The starting design is a 92-residue minibinder that lies against a cupin domain-containing protein from Dictyoglomus, using its strands and neighboring loops as the binding surface. All structures and binding effects described here are predicted by computation, and none has been measured.

Target sequence: MYCKFSVRDEKLEDFKKGNFLIRFLKFQAPFKSDTEVHKKVNDIYIIYSGKAKVLLSDKYEGGKEIEPYEIRGCNILNPENVEMQSGDVLLISANTPHQLIVEEGSLNIIIVKIPEE

Starting binder sequence: GRPLTELERELLESPEPKVEEVTHKGKEYRLEMEARRAIDENGERYVYVRQLLLYRKPGEKTWTQVPLEESQAYAPPEKVETIQDAFKKVGI

A model of the two together, with the target as the first chain:
Amino acid sequence: MYCKFSVRDEKLEDFKKGNFLIRFLKFQAPFKSDTEVHKKVNDIYIIYSGKAKVLLSDKYEGGKEIEPYEIRGCNILNPENVEMQSGDVLLISANTPHQLIVEEGSLNIIIVKIPEE
Amino acid sequence: GRPLTELERELLESPEPKVEEVTHKGKEYRLEMEARRAIDENGERYVYVRQLLLYRKPGEKTWTQVPLEESQAYAPPEKVETIQDAFKKVGI
Repeated sequence: MYCKFSVRDEKLEDFKKGNFLIRFLKFQAPFKSDTEVHKKVNDIYIIYSGKAKVLLSDKYEGGKEIEPYEIRGCNILNPENVEMQSGDVLLISANTPHQLIVEEGSLNIIIVKIPEE
Repeated sequence: GRPLTELERELLESPEPKVEEVTHKGKEYRLEMEARRAIDENGERYVYVRQLLLYRKPGEKTWTQVPLEESQAYAPPEKVETIQDAFKKVGI
């Protein structure tokens, strides 16, 4: 099976195969996500319009497992701030605490989730 | 796929997400809902509802996400159709 997606299309469709996902999302500033850790999922963020910040670290504490292998609400320790804009791609490997922040304008992002196993 | 629910039909016809806002115990809450179209591994198309619950403390401008379980393509999520449904699910 194959499927073409284009950000130029008026109506974007997501893709799901088990825990493999391709989602086309829009976020309006000012916004911040919860802090997230995916124990069995790798994330790819692809920015095709707008700007974002992603806070990341190799260390976190606390949080609550809201679903199997999914932690939310943790404290990200010594975070690095990664600035993102159109054309940027960010790989977030499993077990990496992160938080998406949109401070201005509108963010258009592709989030690809790739199962670790 | 299955027949669309009334909520899904309503959301698909709207050019913008449906928004519900309330103040509860001194915080502002906002539920955004939109119908999304998706393609599965067999090339079959379906509709799901994406829900985003947000809160904002007094004096803040930034909306902060309150986690909800993500909708899944093949298994209907627990129904969250109103902000009160969302509160019940997360224990607010």

The binder is held by backbone hydrogen bonds in separate regions. Along its second strand and the following loop, Arg37, Ile39 and Glu41 pair with target Asp14 and Lys16. Around its fourth strand, Trp63 and Gln65 pair with the target loop at Pro30 and Lys32. Side chains complete the interface: binder Arg36 and Tyr48 converge on target Asp14, binder Leu52 and Leu54 cover target Phe31, and binder Arg45 and Glu70 form salt bridges with target Glu13 and Arg23, respectively. Each trial makes one substitution in the working design, the best design so far, and is compared with it.

Trial 1, Trp63Ala, ranks lower than the starting design. This binder loop residue hydrogen-bonds through its backbone to target Pro30 and Lys32, and alanine does the same. The contacts therefore do not explain the loss, although the large indole ring may help hold the loop in shape.

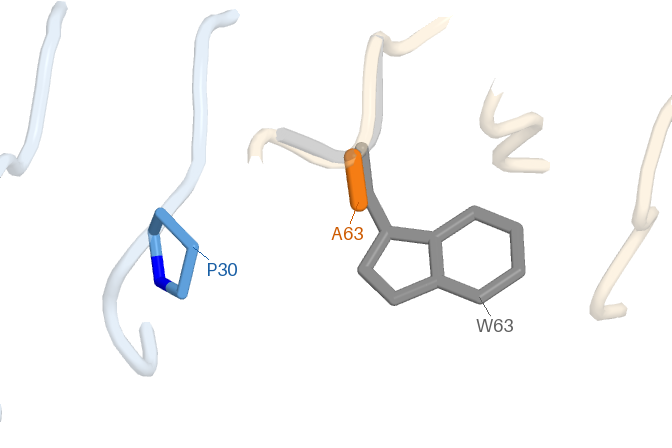
Trp63Ala beside target Pro30, with the old side chain in gray, the new one in orange and the target residue in blue. Throughout, dashed lines are the polar contacts of just the one model drawn; the discussion ignores those that don't recur across predictions.

In trial 2, Gly43Tyr leaves the ranking about the same. Glycine, in the binder's third strand, only grazes target Met1, whereas tyrosine lies against target Met1, Cys3 and Phe15. Binder Ile39 also reaches that phenylalanine. Covering more nonpolar surface brings no evident benefit here, and glycine stays.

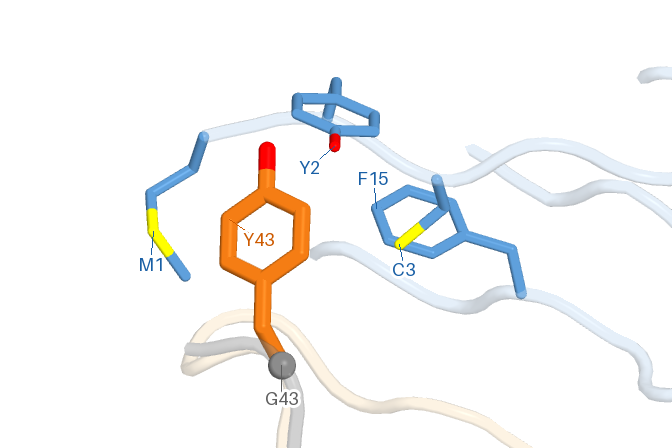
Gly43Tyr with target Met1, Tyr2, Cys3 and Phe15.

Trial 3 tests Arg37Tyr, which is expected neither to help nor to hurt. At this second-strand position, either residue rests on target Glu13 and pairs with the backbone of target Asp14. Nearby, binder Ile39 exchanges its contact with target Glu13 for one with Phe15, and binder Tyr48 settles against target Asp14. The substitution is not kept.

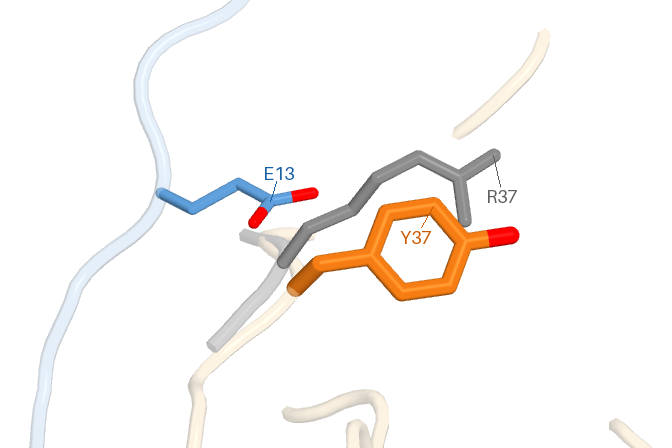
Arg37Tyr beside target Glu13.

Glu70Pro, in trial 4, also ranks about level with the working design. Proline removes the salt bridge from this binder loop to target Arg23 and only brushes target Glu67. Binder Ser71 gains a hydrogen bond to that glutamate, which may offset the loss. The starting sequence remains the working design.

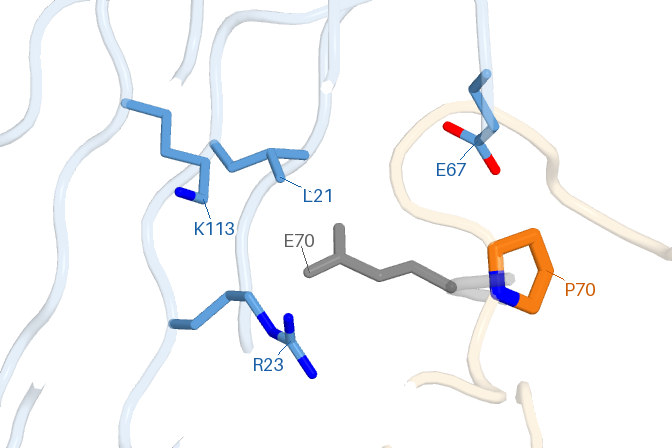
Glu70Pro with target Leu21, Arg23, Glu67 and Lys113.

Trial 5 introduces Arg36Lys, and the variant is predicted to bind more tightly. Like arginine, lysine reaches from the binder's second strand to form a salt bridge with target Asp14 and a hydrogen bond with the backbone of target Phe24. Elsewhere, binder Tyr74 comes to rest on target Arg23. Since the local bonds are unchanged, one possible explanation is that the smaller charged group lets the surfaces fit together better. Lys36 is carried forward.

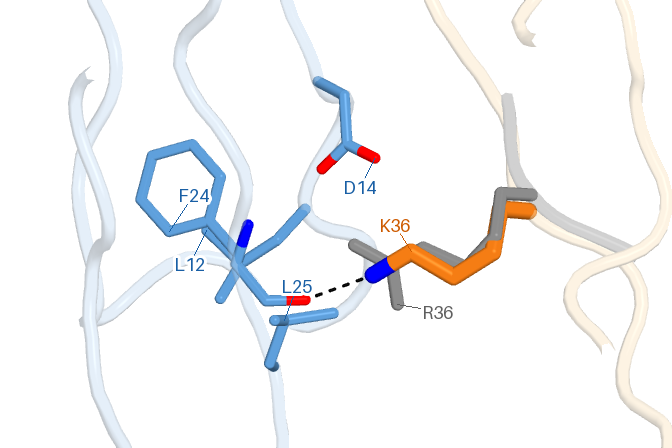
Arg36Lys among target Leu12, Asp14, Phe24 and Leu25.

In trial 6, Lys61Gln is superior by the score. Both residues sit in a binder loop with only a glancing contact to target Pro30, so the substitution removes a positive charge at the rim of the interface. The contacts give no clear reason for the gain. The working design now carries Lys36 and Gln61.

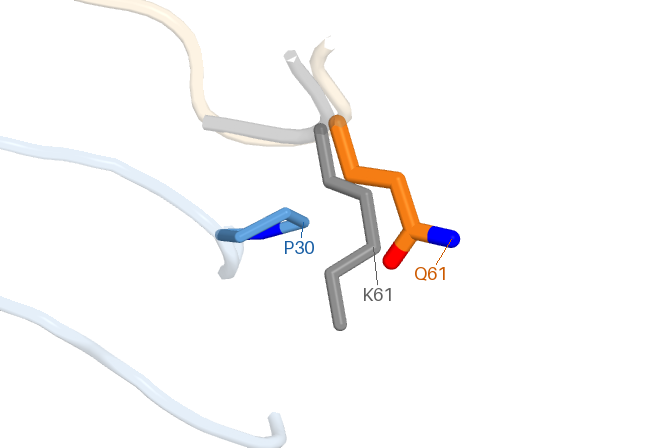
Lys61Gln beside target Pro30.

Trial 7, Glu69Arg, is expected to hurt. The glutamate in this binder loop lies against target Glu67, so reversing its charge might seem attractive, but arginine makes only faint contact with target Ile66 and Glu67. Other interactions of the working design disappear: the packing of binder Tyr48 on target Asp14, a hydrogen bond from binder Arg50 to the backbone of target Lys26, and the salt bridge from binder Glu70 to target Arg23. Binder Arg50 also ends up near the like charge of that arginine. Relieving one repulsion apparently costs more than it returns.

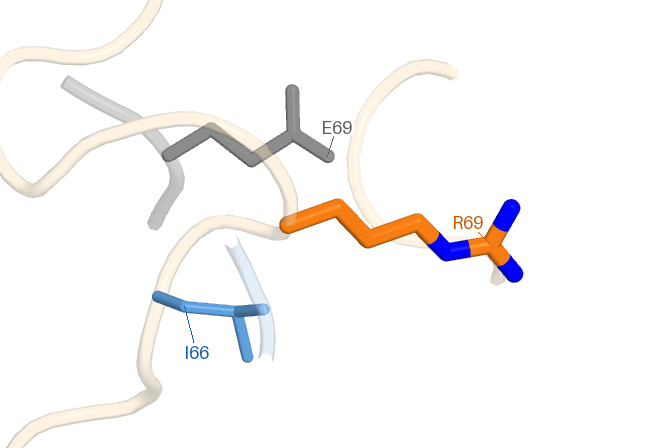
Glu69Arg near target Ile66, with the old binder laid onto the new pose.

With Glu6Pro, trial 8 ranks lower. The position lies in the binder's first helix, and neither residue has a lasting contact with the target. Even so, binder Tyr48, Arg50 and Glu70 lose the same interactions as in trial 7. Proline restricts the backbone and lacks an amide hydrogen, so it may disturb the helix and affect the interface indirectly.

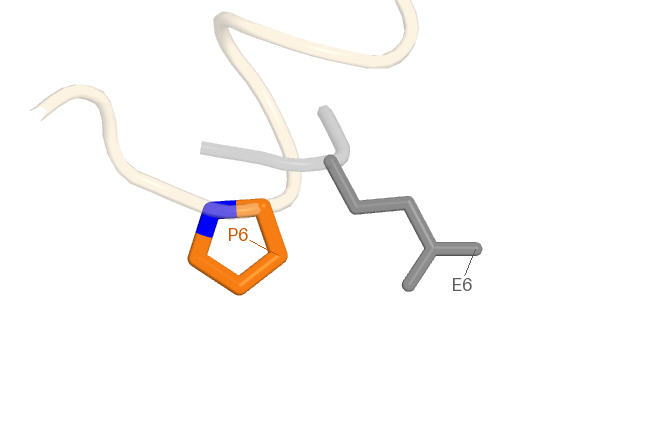
Glu6Pro, with no target residue close enough to be drawn.

Trial 9 makes Gln65Tyr, and predicted binding is much weaker. Glutamine, in the binder's fourth strand, fits against target Phe31 and Ser33 and hydrogen-bonds to the target backbone at Lys32 and Asp34. Tyrosine still touches the phenylalanine and pairs with that stretch of backbone, but the binder shifts position. Binder Lys36 loses its bonds to target Asp14 and Phe24, and binder Glu41 unpairs from target Lys16. The bulky ring seems to be accommodated at the expense of the second strand's contacts.

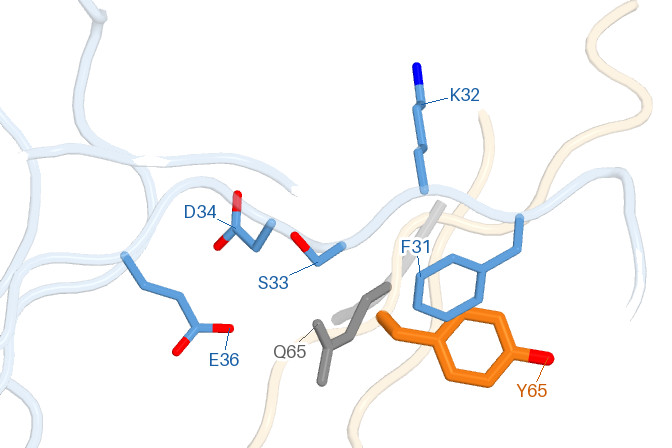
Gln65Tyr with target Phe31, Lys32, Ser33, Asp34 and Glu36.

Tyr46Asp, in trial 10, is far inferior by the score. The tyrosine in the binder's third strand only skims target Lys16, and aspartate has no steady partner. Binder Glu41 and Arg50 lose their hydrogen bonds to the target backbone, while binder Tyr74 moves against target Lys16 and Leu21. Aspartate is generally poor at forming strands, so the tyrosine may matter mainly as support for the binder's own sheet.

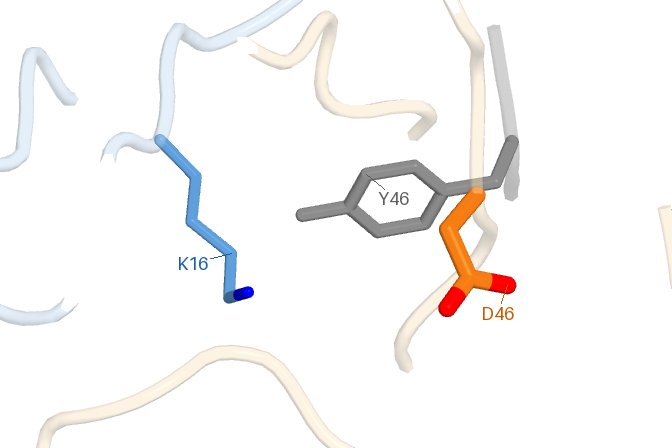
Tyr46Asp beside target Lys16.

In trial 11, Glu41Val ranks far lower. The binder's loop glutamate pairs with the backbone of target Lys16 and lies against target Lys17, where a negative charge is a natural match. With valine, no reliable placement of the binder emerges, so the new contacts cannot be described. Loss of the charge or the awkward fit of a branched residue in the loop could be responsible.

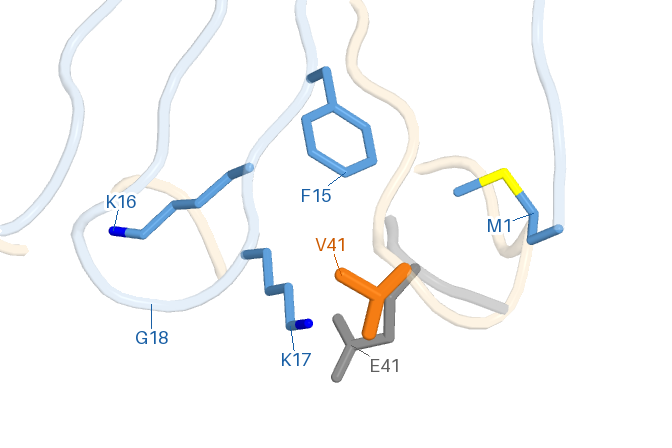
Glu41Val with target Met1, Phe15, Lys16, Lys17 and Gly18.

Trial 12, Lys36Gln, makes little difference to predicted binding. Glutamine gives up the salt bridge to target Asp14 and the hydrogen bond to target Phe24, instead resting on the aspartate and bonding to the backbone of target Leu12. Binder Arg50 releases target Lys26 and takes over both of the lysine's former roles, which probably explains the tolerance. The working design keeps Lys36.

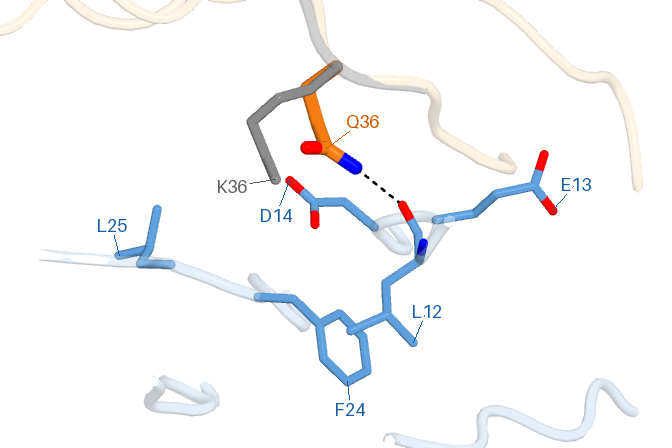
Lys36Gln among target Leu12, Glu13, Asp14, Phe24 and Leu25.

Trial 13 tests Glu70Val, which is expected to hurt greatly. The binder's glutamate has a salt bridge to target Arg23 and a backbone hydrogen bond to target Glu67. Valine replaces these with packing against target Ile66, Glu67 and the target's own Glu70. Binder Tyr48, Arg50 and Tyr74 also lose contacts. Proline was tolerated here in the starting design, so the missing salt bridge may be only part of the cause, with loop shape or the intervening substitutions also contributing.

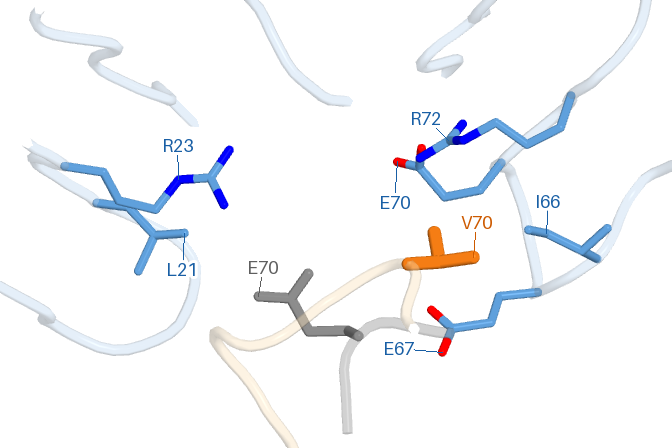
Binder Glu70Val with target Leu21, Arg23, Ile66, Glu67, Glu70 and Arg72.

The Arg37Lys variant of trial 14 is predicted to bind far more weakly. Lysine preserves the contact with target Glu13 and the backbone pairing with target Asp14, and it avoids arginine's close approach to the like charge of target Lys11. These local contacts do not explain the result. The losses lie elsewhere, where binder Tyr48 and Tyr74 no longer pack against target Asp14 and Arg23, and binder Arg50 lets go of target Lys26.

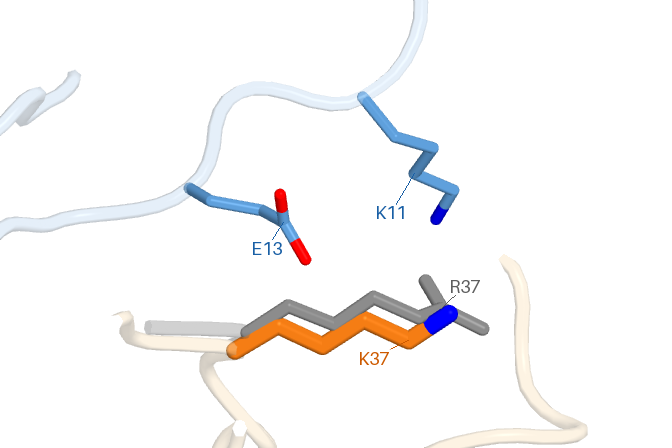
Arg37Lys with target Lys11 and Glu13.

In trial 15, Arg50Glu ranks far lower. From the binder's third strand, arginine lies along target Leu25 and donates a hydrogen bond to the backbone of target Lys26. Glutamate does neither, forming a salt bridge with target Arg23 instead. Binder Glu70 gains a bridge to target Arg72 but approaches the like charge of target Glu36, and binder Glu41 unpairs from target Lys16. The new charge pairs apparently cannot replace the lost packing and hydrogen bonds.

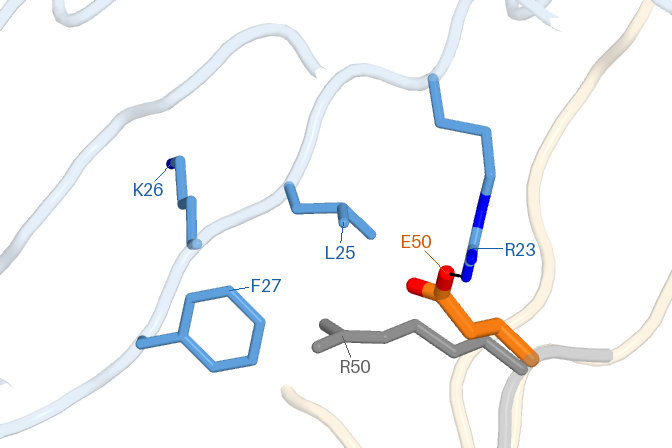
Arg50Glu with target Arg23, Leu25, Lys26 and Phe27.

Trial 16 repeats Arg37Tyr, now alongside Lys36 and Gln61, and the result is far inferior by the score. Tyrosine again keeps the contacts with target Glu13 and Asp14. This time, however, binder Arg45 loses its packing on target Glu13, binder Tyr74 moves from target Arg23 to Lys16, and binder Arg50 loses its bond to target Lys26 and nears target Arg23. Comparison with trial 3 suggests that tolerance of a substitution depends on the rest of the sequence.

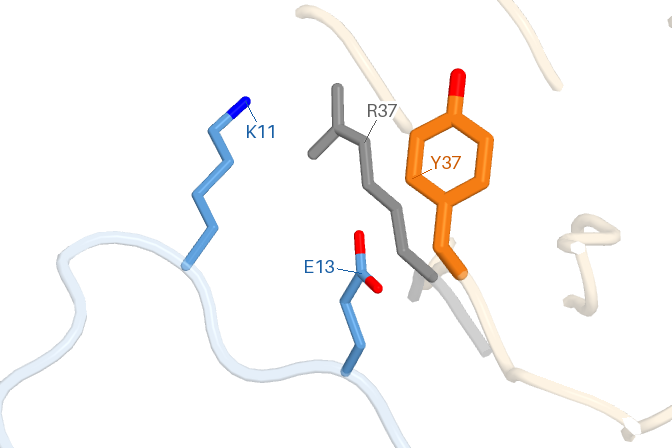
Arg37Tyr with target Lys11 and Glu13.

Glu41Arg, in trial 17, is expected to hurt severely. Arginine still lies against target Lys17, but now sets positive charge beside positive charge, and the backbone pairing with target Lys16 is gone. Binder Tyr48 and Arg50 lose contacts as well. Together with the valine result, this suggests that an acidic side chain helps hold this binder loop against the target's lysines.

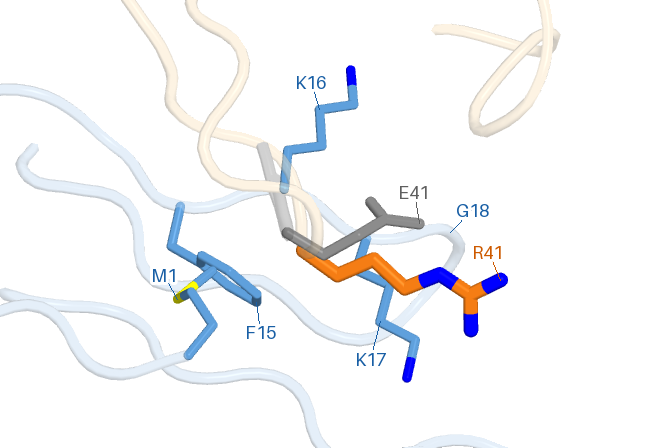
Glu41Arg with target Met1, Phe15, Lys16, Lys17 and Gly18.

Trial 18 introduces Glu69Val and ranks far lower. Valine keeps the packing against target Glu67 and removes the charge repulsion. However, binder Glu70 loses its backbone hydrogen bond to that residue, and binder Tyr48 and Arg50 are disturbed as in trial 7. Since both replacements fare worse, glutamate may support a loop conformation that outweighs its unfavorable charge.

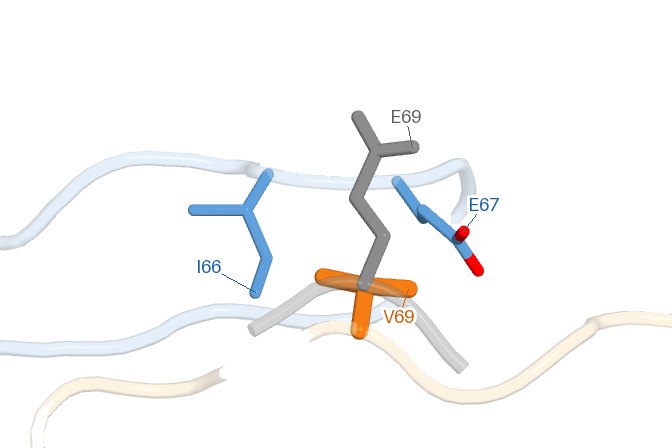
Glu69Val beside target Ile66 and Glu67.

In trial 19, Trp63Val gives much weaker predicted binding. The backbone hydrogen bonds to target Pro30 and Lys32 vanish, leaving only a slight touch on the lysine, and the binder slips into a different position. Binder Lys36 loses its salt bridge to target Asp14, and binder Tyr48 and Arg50 also lose contacts. Alanine kept the backbone pairing, so valine's branching near the backbone may add a penalty to the loss of the indole ring.

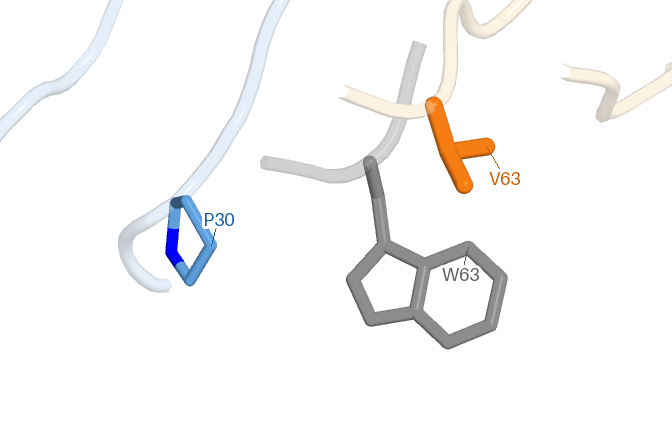
Trp63Val beside target Pro30.

The best design overall is the one from trial 6, which carries Arg36Lys and Lys61Gln. It ranks far higher than the starting design, and its interface is predicted with confidence.

Final binder sequence: GRPLTELERELLESPEPKVEEVTHKGKEYRLEMEAKRAIDENGERYVYVRQLLLYRKPGEQTWTQVPLEESQAYAPPEKVETIQDAFKKVGI

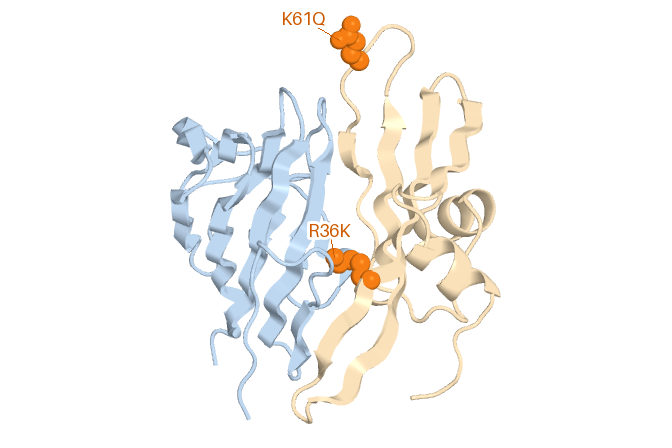
The whole final complex, with the target in pale blue, the binder in pale orange and the side chains changed by Arg36Lys and Lys61Gln as orange spheres.

For this target, the predictions favor a binder that maintains backbone pairing with both the target strand at Asp14 and Lys16 and the target loop at Pro30 and Lys32. Along the strand, the preferred binder residues are lysine at 36 facing target Asp14, with glutamine about equal, arginine at 37 once Lys36 and Gln61 are present, and acidic glutamate at 41 beside target Lys17. At the loop, they are neutral glutamine at 61, large aromatic tryptophan at 63 and slender, polar glutamine at 65. The binder's third strand does better with tyrosine at 46 and a long hydrogen-bond donor, arginine, at 50. Glutamates are favored at binder positions 69 and 70, the latter facing target Arg23. Binder Ile39, Leu52 and Leu54 supply nonpolar packing, Arg45 a salt bridge, and Tyr48 and Tyr74 aromatic contacts, although none is tested by substitution.

The predictions disfavor valine at binder positions 41, 63, 69 and 70, alanine at 63, charge reversal at 41, 50 and 69, tyrosine at 65, and residues that may unsettle the fold, such as proline at 6 or aspartate at 46. Extra packing or a better-looking charge pair is not enough by itself, and each substitution is best judged by what happens across the whole modelled interface.